# Redesigning an antibody against a Bradyrhizobium DUF6894 protein

The target is a DUF6894 domain-containing protein from Bradyrhizobium: MVRYFFDIRDDTGLYADEEGLEFQTQREAEIEATQTLSGLARDLAAHEDRTDVAIEVRTDAGRVFQAALIFEPPTTKE

The starting antibody Fv, numbered sequentially along each chain: VH: QVQLVQSGAEVKKPGASVKVSCKASGYNITGHTMNWVRQAPGQGLEWMGEIEPANGSTYYDEKFQGRVTMTRDTSISTAYMELSRLRSDDTAVYYCARERYVHFFTLDYWGQGTTVTVSS VL: DIQMTQSPSFLSASVGDRVTITCRASQSIGDYLAWYQQKPEKAPKRLIYKASTLDSGVPSRFSGSGSGTEFTLTISSLQPEDFATYYCQQNYDARLTFGQGTKLEIK

A model of the two together, with the target as the first chain:
């Protein structure tokens, strides 16, 4: 019914979703974004990448939701 | 309209290297992870690794660590997979496949495959 | 590694039959499972993602079910064009793994 776009932001920039997905409700799109963020967290761990990442959800009318993974490491000797 | 077009078949001798290209069209490659999967004759699918085209970050299966290098050139929308020190059991069809982050990281589009034959 | 085990490895069935292929994961993967169809000399094609969601353009005779460790792909009324090899694939881990494949022969 409504097309939602799932842009990804990290420290290198914003990667716009040009395809989008259709959902009947915004809650469905929010669940999708949360699941995508969970998958990105697993991927970052596999790449040993400690980058903050956000999913910015929008429609043609504008942004409607945002979720982010924030990595704040403790003091380390690396 | 998403399309992945791979380079042509290769015949190599043991000990050589091969570099397969995968040109993407119909989407911005920086927004999707590119995967490489191979299939030996009569065998199943074997995941080799992935590259994030935006930053060039790679993650390889342990089996290929030290022999595989995945790269990309975003200016021409092309991903590459290079496999070195080829053996006869590296004879396979090599596929690139796009991973869509949205909707559960599955491989939604595949290239046509590149046959690599390693023989003396 | 998350191991994916398919059964059966080979299946022979008649047009119109109901066919079921099973995939079992070595650990819980939630619903992070996809099914692919591969016809001879062709690239695999995604049929199902999120265990049960049909990809666009996939005939409704295909369905998927399951969560956790056990998953099924069902073809409700087998057609001649369904002759292919079918693979499950988990994407719970960044290291993707496939089942060994199920070759479906139409007889």
């Amino acid at each position: 019914m409504v097309r939602y776009f799932f842009d990804i932001r990290d420290d290198t920039g914003l990667y716009a979703d040009e395809e989008g997905l259709e959902f009947q409700t915004q809650r469905e799109a929010e669940i999708e974004a949360t699941q995508t963020l969970s998958g990105l967290a697993r991927d970052l761990a596999a790449h040993e990448d400690r980058t903050d990442v956000a999913i910015e959800v929008r429609t043609d009318a504008g942004r409607v939701f945002q979720a982010a993974l924030i990595f704040e490491p403790p003091t380390t000797k690396e | 309209q998403v399309q992945l077009v791979q380079s042509g078949a290769e015949v190599k001798k043991p000990g050589a290297s091969v570099k397969v290209s995968c040109k993407a069209s119909g989407y911005n490659i920086t927004g999707h992870t590119m995967n490489w999967v191979r299939q030996a004759p009569g065998q199943g699918l074997e995941w080799m690794g992935e590259i994030e085209p935006a930053n060039g970050s790679t993650y390889y299966d342990e089996k290929f660590q030290g022999r595989v290098t995945m790269t990309r050139d975003t200016s021409i929308s092309t991903a590459y997979m290079e496999l070195s020190r080829l053996r006869s059991d590296d004879t396979a069809v090599y596929y690139c496949a796009r991973e869509r982050y949205v909707h559960f990281f599955t491989l939604d589009y595949w290239g046509q495959g590149t046959t690599v034959t390693v023989s003396s | 590694d998350i191991q994916m085990t398919q059964s059966p490895s080979f299946l022979s069935a008649s047009v119109g039959d109901r066919v079921t292929i099973t995939c079992r994961a070595s650990q819980s993967i939630g619903d992070y499972l996809a099914w692919y169809q591969q016809k001879p000399e062709k690239a695999p094609k995604r049929l199902i993602y999120k265990a049960s969601t049909l990809d666009s353009g996939v005939p409704s005779r295909f369905s998927g079910s399951g969560s956790g460790t056990e998953f099924t792909l069902t073809i409700s009324s087998l057609q001649p064009e369904d002759f292919a090899t079918y693979y499950c694939q988990q994407n719970y881990d960044a290291r993707l793994t496939f089942g060994q494949g199920t070759k479906l022969e139409i007889k």

Every structure here is a computed model, and the effects on binding are predicted from those models, not measured.

## Heavy Arg100→Lys / light Lys50→Gln

Can lysine stand in for heavy Arg100 while light Lys50 becomes glutamine? The arginine forms salt bridges with the target's Asp17 and Glu19, and light Lys50 grazes its Gln35.

Predicted binding is weaker, so the starting design remains the baseline. The model finds no reliable placement for this candidate, leaving no contacts to explain the drop.

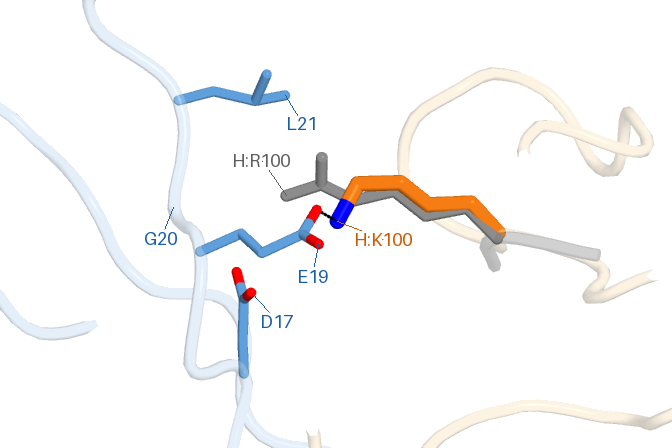
Heavy Arg100→Lys near target Asp17, Glu19 and Gly20, with the old side chain gray, the new one orange and target residues blue. These views use one predicted model apiece and draw its polar contacts as dashes; a bond that most other predictions lack is treated as absent in the text.

## Heavy Tyr59→Leu / Tyr101→Phe / Phe104→His

What happens when three aromatic contacts change together? Heavy Tyr59 rests on target Ala46 and His47, heavy Tyr101 on Ile8 and Leu40, and heavy Phe104 on Gln35.

Predicted affinity rises, and this becomes the baseline. Leu59 and Phe101 keep the same partners, suggesting that neither site needs a hydroxyl, while His104 adds a hydrogen bond to target Gln35. No single change can take the credit.

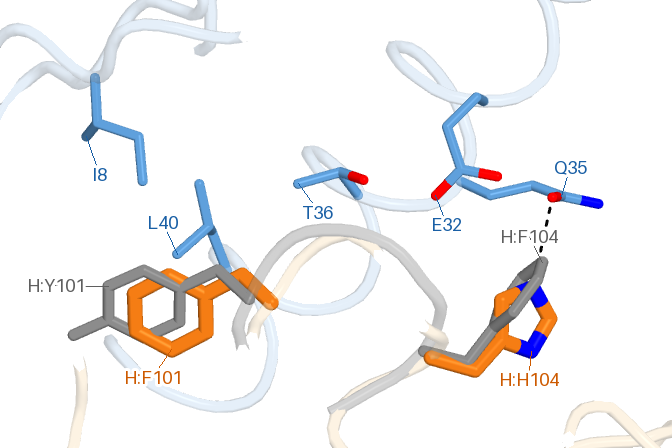
Heavy Tyr101→Phe / Phe104→His with target Ile8, Gln35 and Leu40.

## Heavy Ser57→Lys / Arg98→Lys / light Tyr32→Thr

Heavy Ser57 hydrogen-bonds to target His47, heavy Arg98 pairs with Glu19, and light Tyr32 lies against Arg42 and hydrogen-bonds to it. How do two lysines and a threonine compare?

They score below the baseline. Lys57 finds a salt bridge with target Asp49, but Lys98 and Thr32 hold no lasting contact. One new charge pair probably cannot repay the interactions lost.

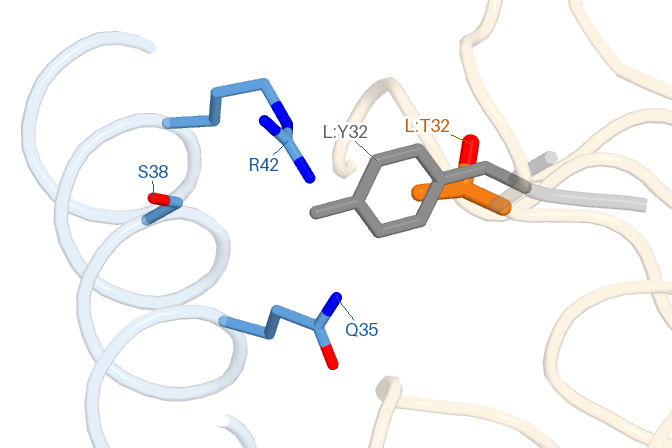
Light Tyr32→Thr with target Gln35, Ser38 and Arg42.

## Heavy Asn28→Val / light Tyr32→Arg

What if arginine replaces light Tyr32, the partner of target Arg42, and valine replaces heavy Asn28, which has no regular partner?

Predicted binding is essentially unchanged, and the baseline stays. Val28 remains unengaged, while Arg32 forms a salt bridge with target Glu32. Heavy Arg98 loses its bridge to target Glu19, so gains and losses may cancel.

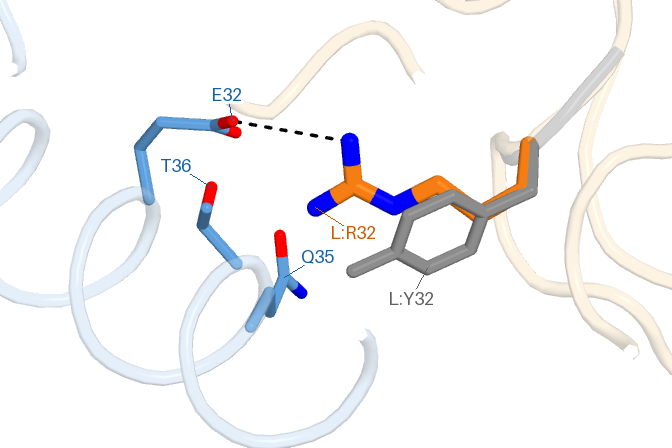
Light Tyr32→Arg near target Glu32 and Gln35, with the old binder overlaid on the new pose.

## Heavy Asn28→Asp / Arg100→His

Heavy Arg100 engages target Asp17, Glu19 and the Gly20 backbone. What does histidine do there, alongside aspartate at the idle heavy position 28?

The candidate scores about level with the baseline and is not kept. Asp28 makes no stable contact, and His100 only brushes the two target acids. Those salt bridges may be worth less than they appear, as often happens when water competes for the charges.

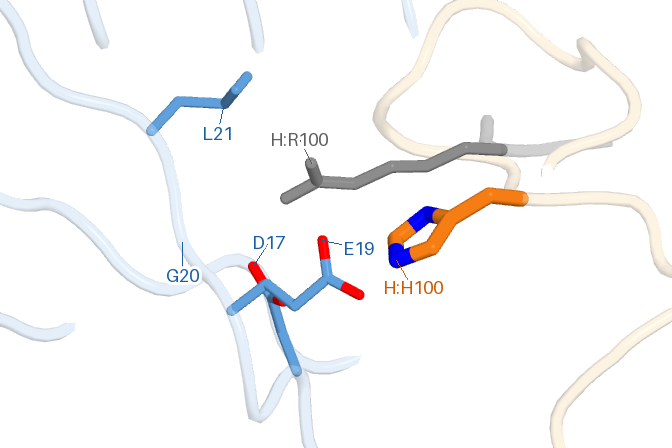
Heavy Arg100→His with target Asp17, Glu19 and Gly20.

## Heavy Ala54→Gly / light Lys50→Tyr

Heavy Ala54 sits against target Tyr15, and light Lys50 now hydrogen-bonds to target Gln35. What comes of trimming the first to glycine and making the second a tyrosine?

Predicted binding is stronger, and both changes carry forward. Gly54 hardly reaches Tyr15, but Tyr50 hydrogen-bonds to target Glu32 and lies across both Glu32 and Gln35. A ring with a polar tip plausibly suits this polar stretch of helix, though the glycine may also contribute.

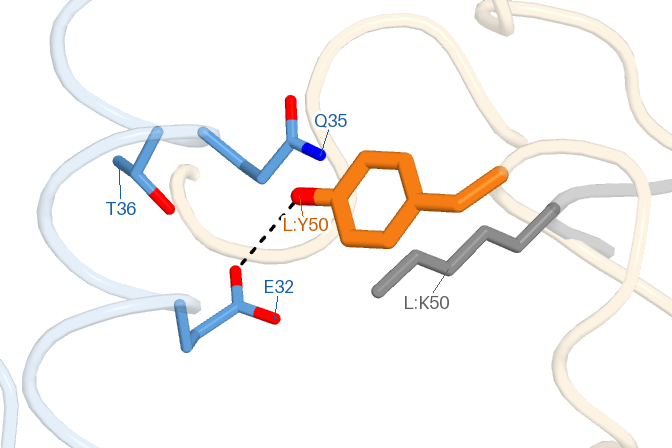
Light Lys50→Tyr with target Glu32, Gln35 and Thr36.

## Heavy Gly31→Thr / His103→Asp / light Tyr32→Glu

How does the interface take a threonine and two acids? Heavy Gly31 skims target Tyr15, heavy His103 covers Leu21 and bonds through backbone to Glu32, and light Tyr32 leans on Arg42.

Predicted affinity falls. Thr31 settles against target Tyr15 and light Glu32 pairs with target Arg42, but Asp103 disengages. A short, charged side chain is probably a poor neighbor for the target's nonpolar Leu21.

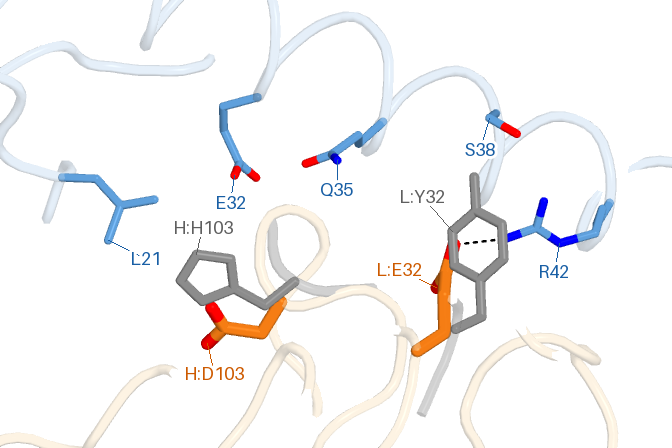
Heavy His103→Asp / light Tyr32→Glu with target Leu21, Glu32 and Arg42.

## Heavy His104→Phe / light Tyr49→Phe

Heavy His104 now lies over target Gly39 and Leu40, while light Tyr49, in the framework, has no persistent contact. What if both become phenylalanine?

This candidate scores above the baseline and replaces it. The restored Phe104 covers target Gln35 and Gly39, and Phe49 stays off the target. Glycine leaves room on a helix surface that a nonpolar ring may fill well, although an indirect framework effect is possible.

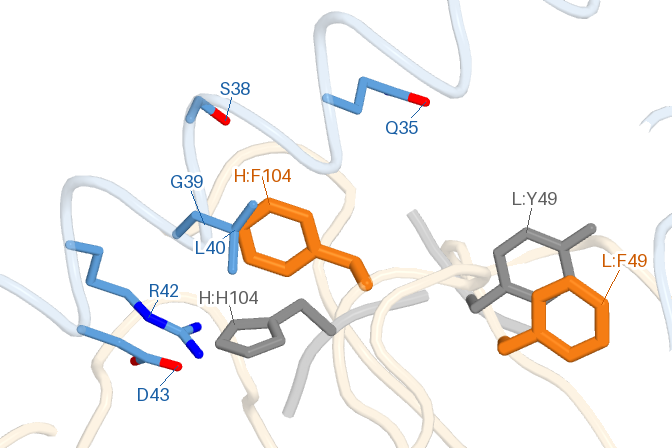
Heavy His104→Phe / light Tyr49→Phe with target Gln35, Gly39 and Leu40.

## Heavy Arg100→Glu / Phe105→Leu

Heavy Arg100 bridges to target Asp17 and Glu19, and heavy Phe105 rests on Gly39 and Leu40. What follows from reversing the charge and swapping the ring for leucine?

Predicted binding is sharply reduced. The antibody adopts a different pose, with Glu100 unengaged and Leu105 against target Arg63. Repulsion from the acidic loop and lost aromatic packing could both be responsible.

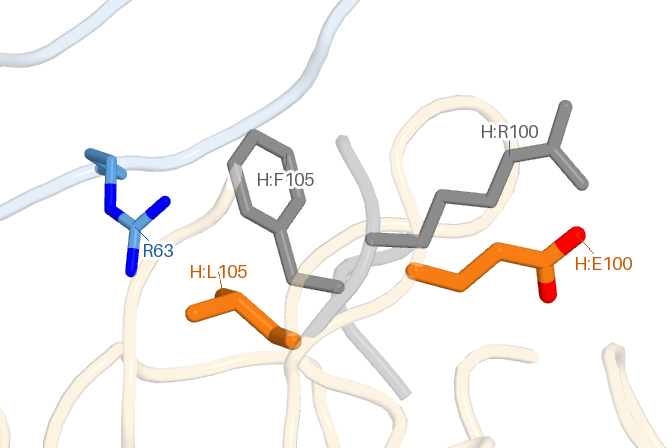
Heavy Arg100→Glu / Phe105→Leu with target Arg63, the old binder overlaid on the new pose.

## Heavy His32→Ser / Thr33→Ile

Do serine and isoleucine matter at the fringe, where heavy His32 just reaches target Glu19 and heavy Thr33 has no consistent contact?

Predicted binding is improved, giving a new baseline. Ser32 is off the target and Ile33 only grazes its Asp43, so their own contacts do not explain the gain. Heavy Phe104 and Phe105 both pick up packing against target Arg42, which suggests an indirect effect.

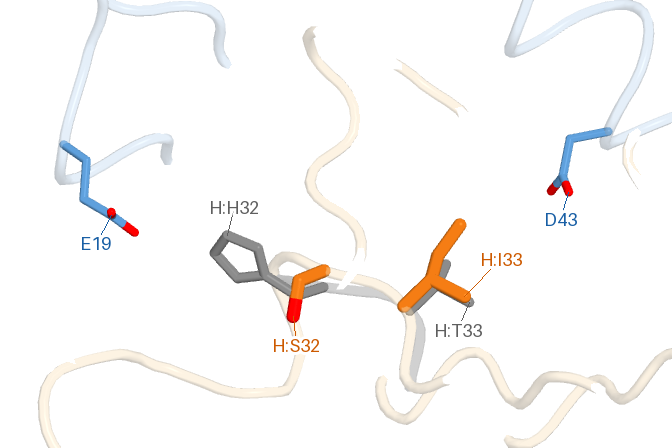
Heavy His32→Ser / Thr33→Ile with target Glu19 and Asp43.

## Heavy Arg98→Thr / Phe104→Tyr

Can threonine and tyrosine take over where heavy Arg98 pairs with target Glu19 and heavy Phe104 spans Gln35, Gly39 and Arg42?

Predicted affinity falls steeply, and no dependable pose emerges. Threonine cannot form the salt bridge, and the tyrosine hydroxyl may crowd the helix, but both explanations are conjecture.

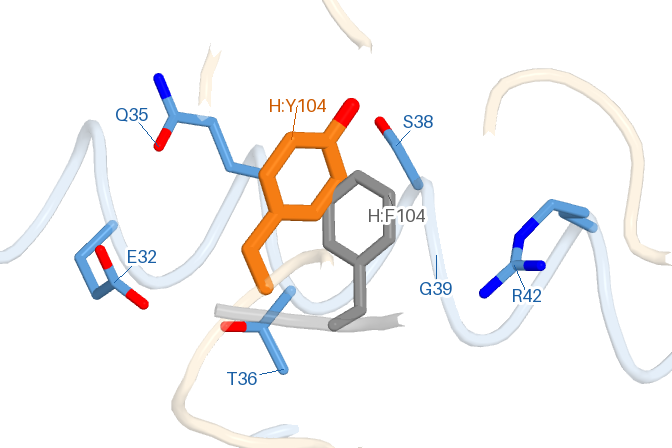
Heavy Phe104→Tyr with target Gln35, Gly39 and Arg42.

## Light Tyr32→Lys / Asn91→Ser

Light Tyr32 now rests on target Gln35 and hydrogen-bonds to it, while light Asn91 brushes target Arg42. How do lysine and serine fare?

Predicted binding is stronger, and the pair joins the baseline. Lys32 keeps the hydrogen bond, and Ser91 has no lasting contact. Heavy Phe104 shifts from target Gln35 and Arg42 toward Thr36 and Leu40, and heavy Phe101 gains a backbone hydrogen bond with Thr36. The slimmer side chains may let this heavy loop reseat.

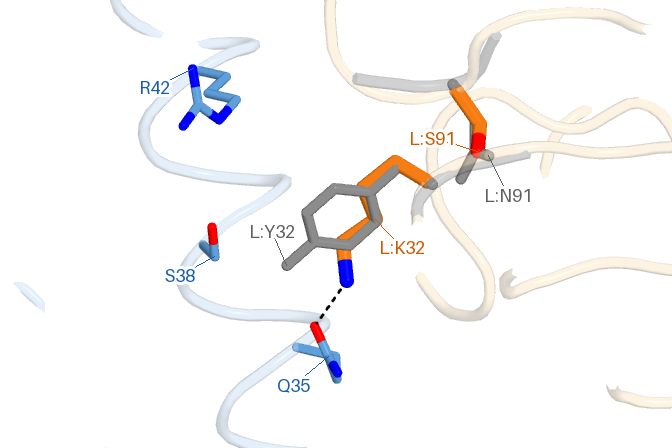
Light Tyr32→Lys / Asn91→Ser with target Gln35, Ser38 and Arg42.

## Heavy His103→Asp / Phe105→Leu / light Tyr50→Lys

What if three rings give way to aspartate, leucine and lysine? Heavy His103 meets target Leu21, heavy Phe105 covers Gly39, Arg42 and Asp43, and light Tyr50 holds Glu32 and Gln35.

The candidate scores far below the baseline. Lys50 forms a salt bridge with target Glu32, but Asp103 leaves Leu21 and puts a negative charge near that same glutamate, while Leu105 loses contact. Lost packing and repulsion probably combine.

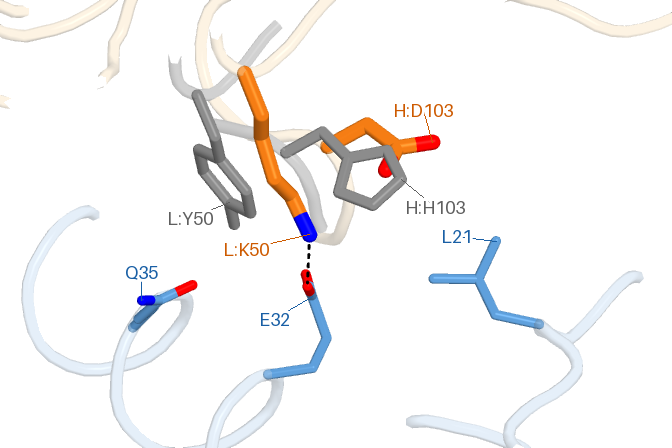
Heavy His103→Asp / light Tyr50→Lys with target Leu21, Glu32 and Gln35.

## Heavy Asn55→Trp / light Tyr50→His

Heavy Asn55 skims target Tyr15, and light Tyr50 engages target Glu32 and Gln35. How do tryptophan and histidine compare?

Predicted binding is reduced. Trp55 makes only glancing contact with target Asp10, Thr12 and Asp49. His50 lets go of Glu32 and scarcely meets Gln35, perhaps because it lacks tyrosine's reach.

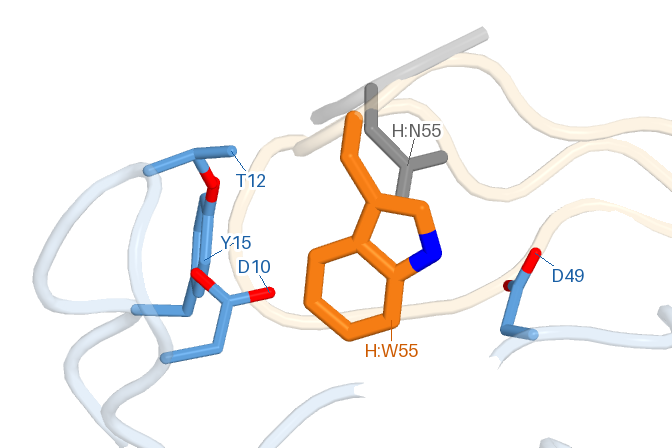
Heavy Asn55→Trp with target Asp10, Thr12, Tyr15 and Asp49.

## Heavy Phe105→Leu / light Tyr50→Lys / Ser91→Tyr

Heavy Phe105 and light Tyr50 both lie along the target helix, while light Ser91 is unengaged. What happens when the first two become leucine and lysine, and the third tyrosine?

Predicted binding is much weaker, and the baseline stands. Tyr91 makes a backbone hydrogen bond with target Arg42 and Lys50 bonds to target Gln35, but Leu105 again loses contact. With heavy His103 intact this time, the two missing rings are the likeliest cause.

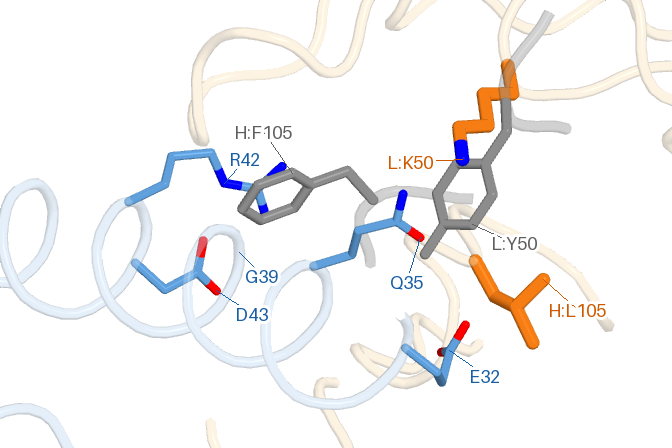
Heavy Phe105→Leu / light Tyr50→Lys with target Glu32, Gln35, Gly39 and Arg42.

## The final design and what the target favors

The best design is the baseline reached with light Tyr32→Lys / Asn91→Ser: VH: QVQLVQSGAEVKKPGASVKVSCKASGYNITGSIMNWVRQAPGQGLEWMGEIEPGNGSTLYDEKFQGRVTMTRDTSISTAYMELSRLRSDDTAVYYCARERFVHFFTLDYWGQGTTVTVSS VL: DIQMTQSPSFLSASVGDRVTITCRASQSIGDKLAWYQQKPEKAPKRLIFYASTLDSGVPSRFSGSGSGTEFTLTISSLQPEDFATYYCQQSYDARLTFGQGTKLEIK

It also carries heavy His32→Ser / Thr33→Ile / Ala54→Gly / Tyr59→Leu / Tyr101→Phe and light Tyr49→Phe / Lys50→Tyr. Its predicted binding is far stronger than the starting design's, and its interface is modelled with confidence.

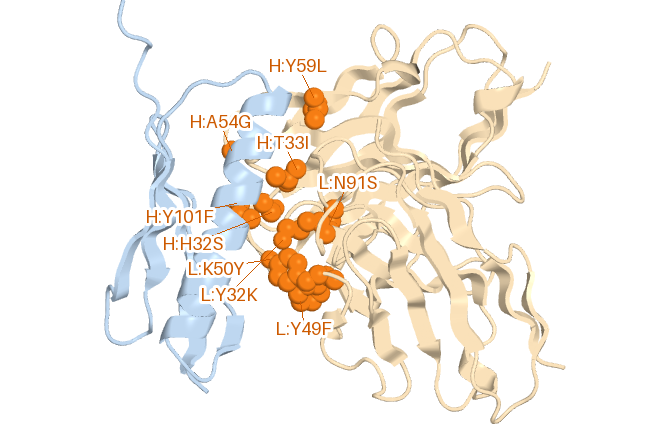
The final complex, with the target pale blue, the binder pale orange and side chains that differ from the start as orange spheres.

The predictions favor a largely nonpolar heavy CDR3 tip: Phe101, Val102 and His103 against the target's strand residues Phe6, Ile8 and Leu21, then Phe104 and Phe105 over its helix around Gly39. Polar partners surround this core, with light Tyr50 at target Glu32, light Lys32 at Gln35, light Tyr92 at Arg42, and heavy Glu50, Glu52 and Ser57 at His47. Heavy Arg98 and Arg100 complement the target's acidic loop, though histidine appears tolerated at 100.

The changes to avoid, all seen only in combinations, are acids at heavy 100 or 103, replacing heavy Arg98, tyrosine at heavy 104, leucine at heavy 105, and lysine or histidine at light 50. Overall, the predictions favor keeping rings seated on the target over trading them for new salt bridges.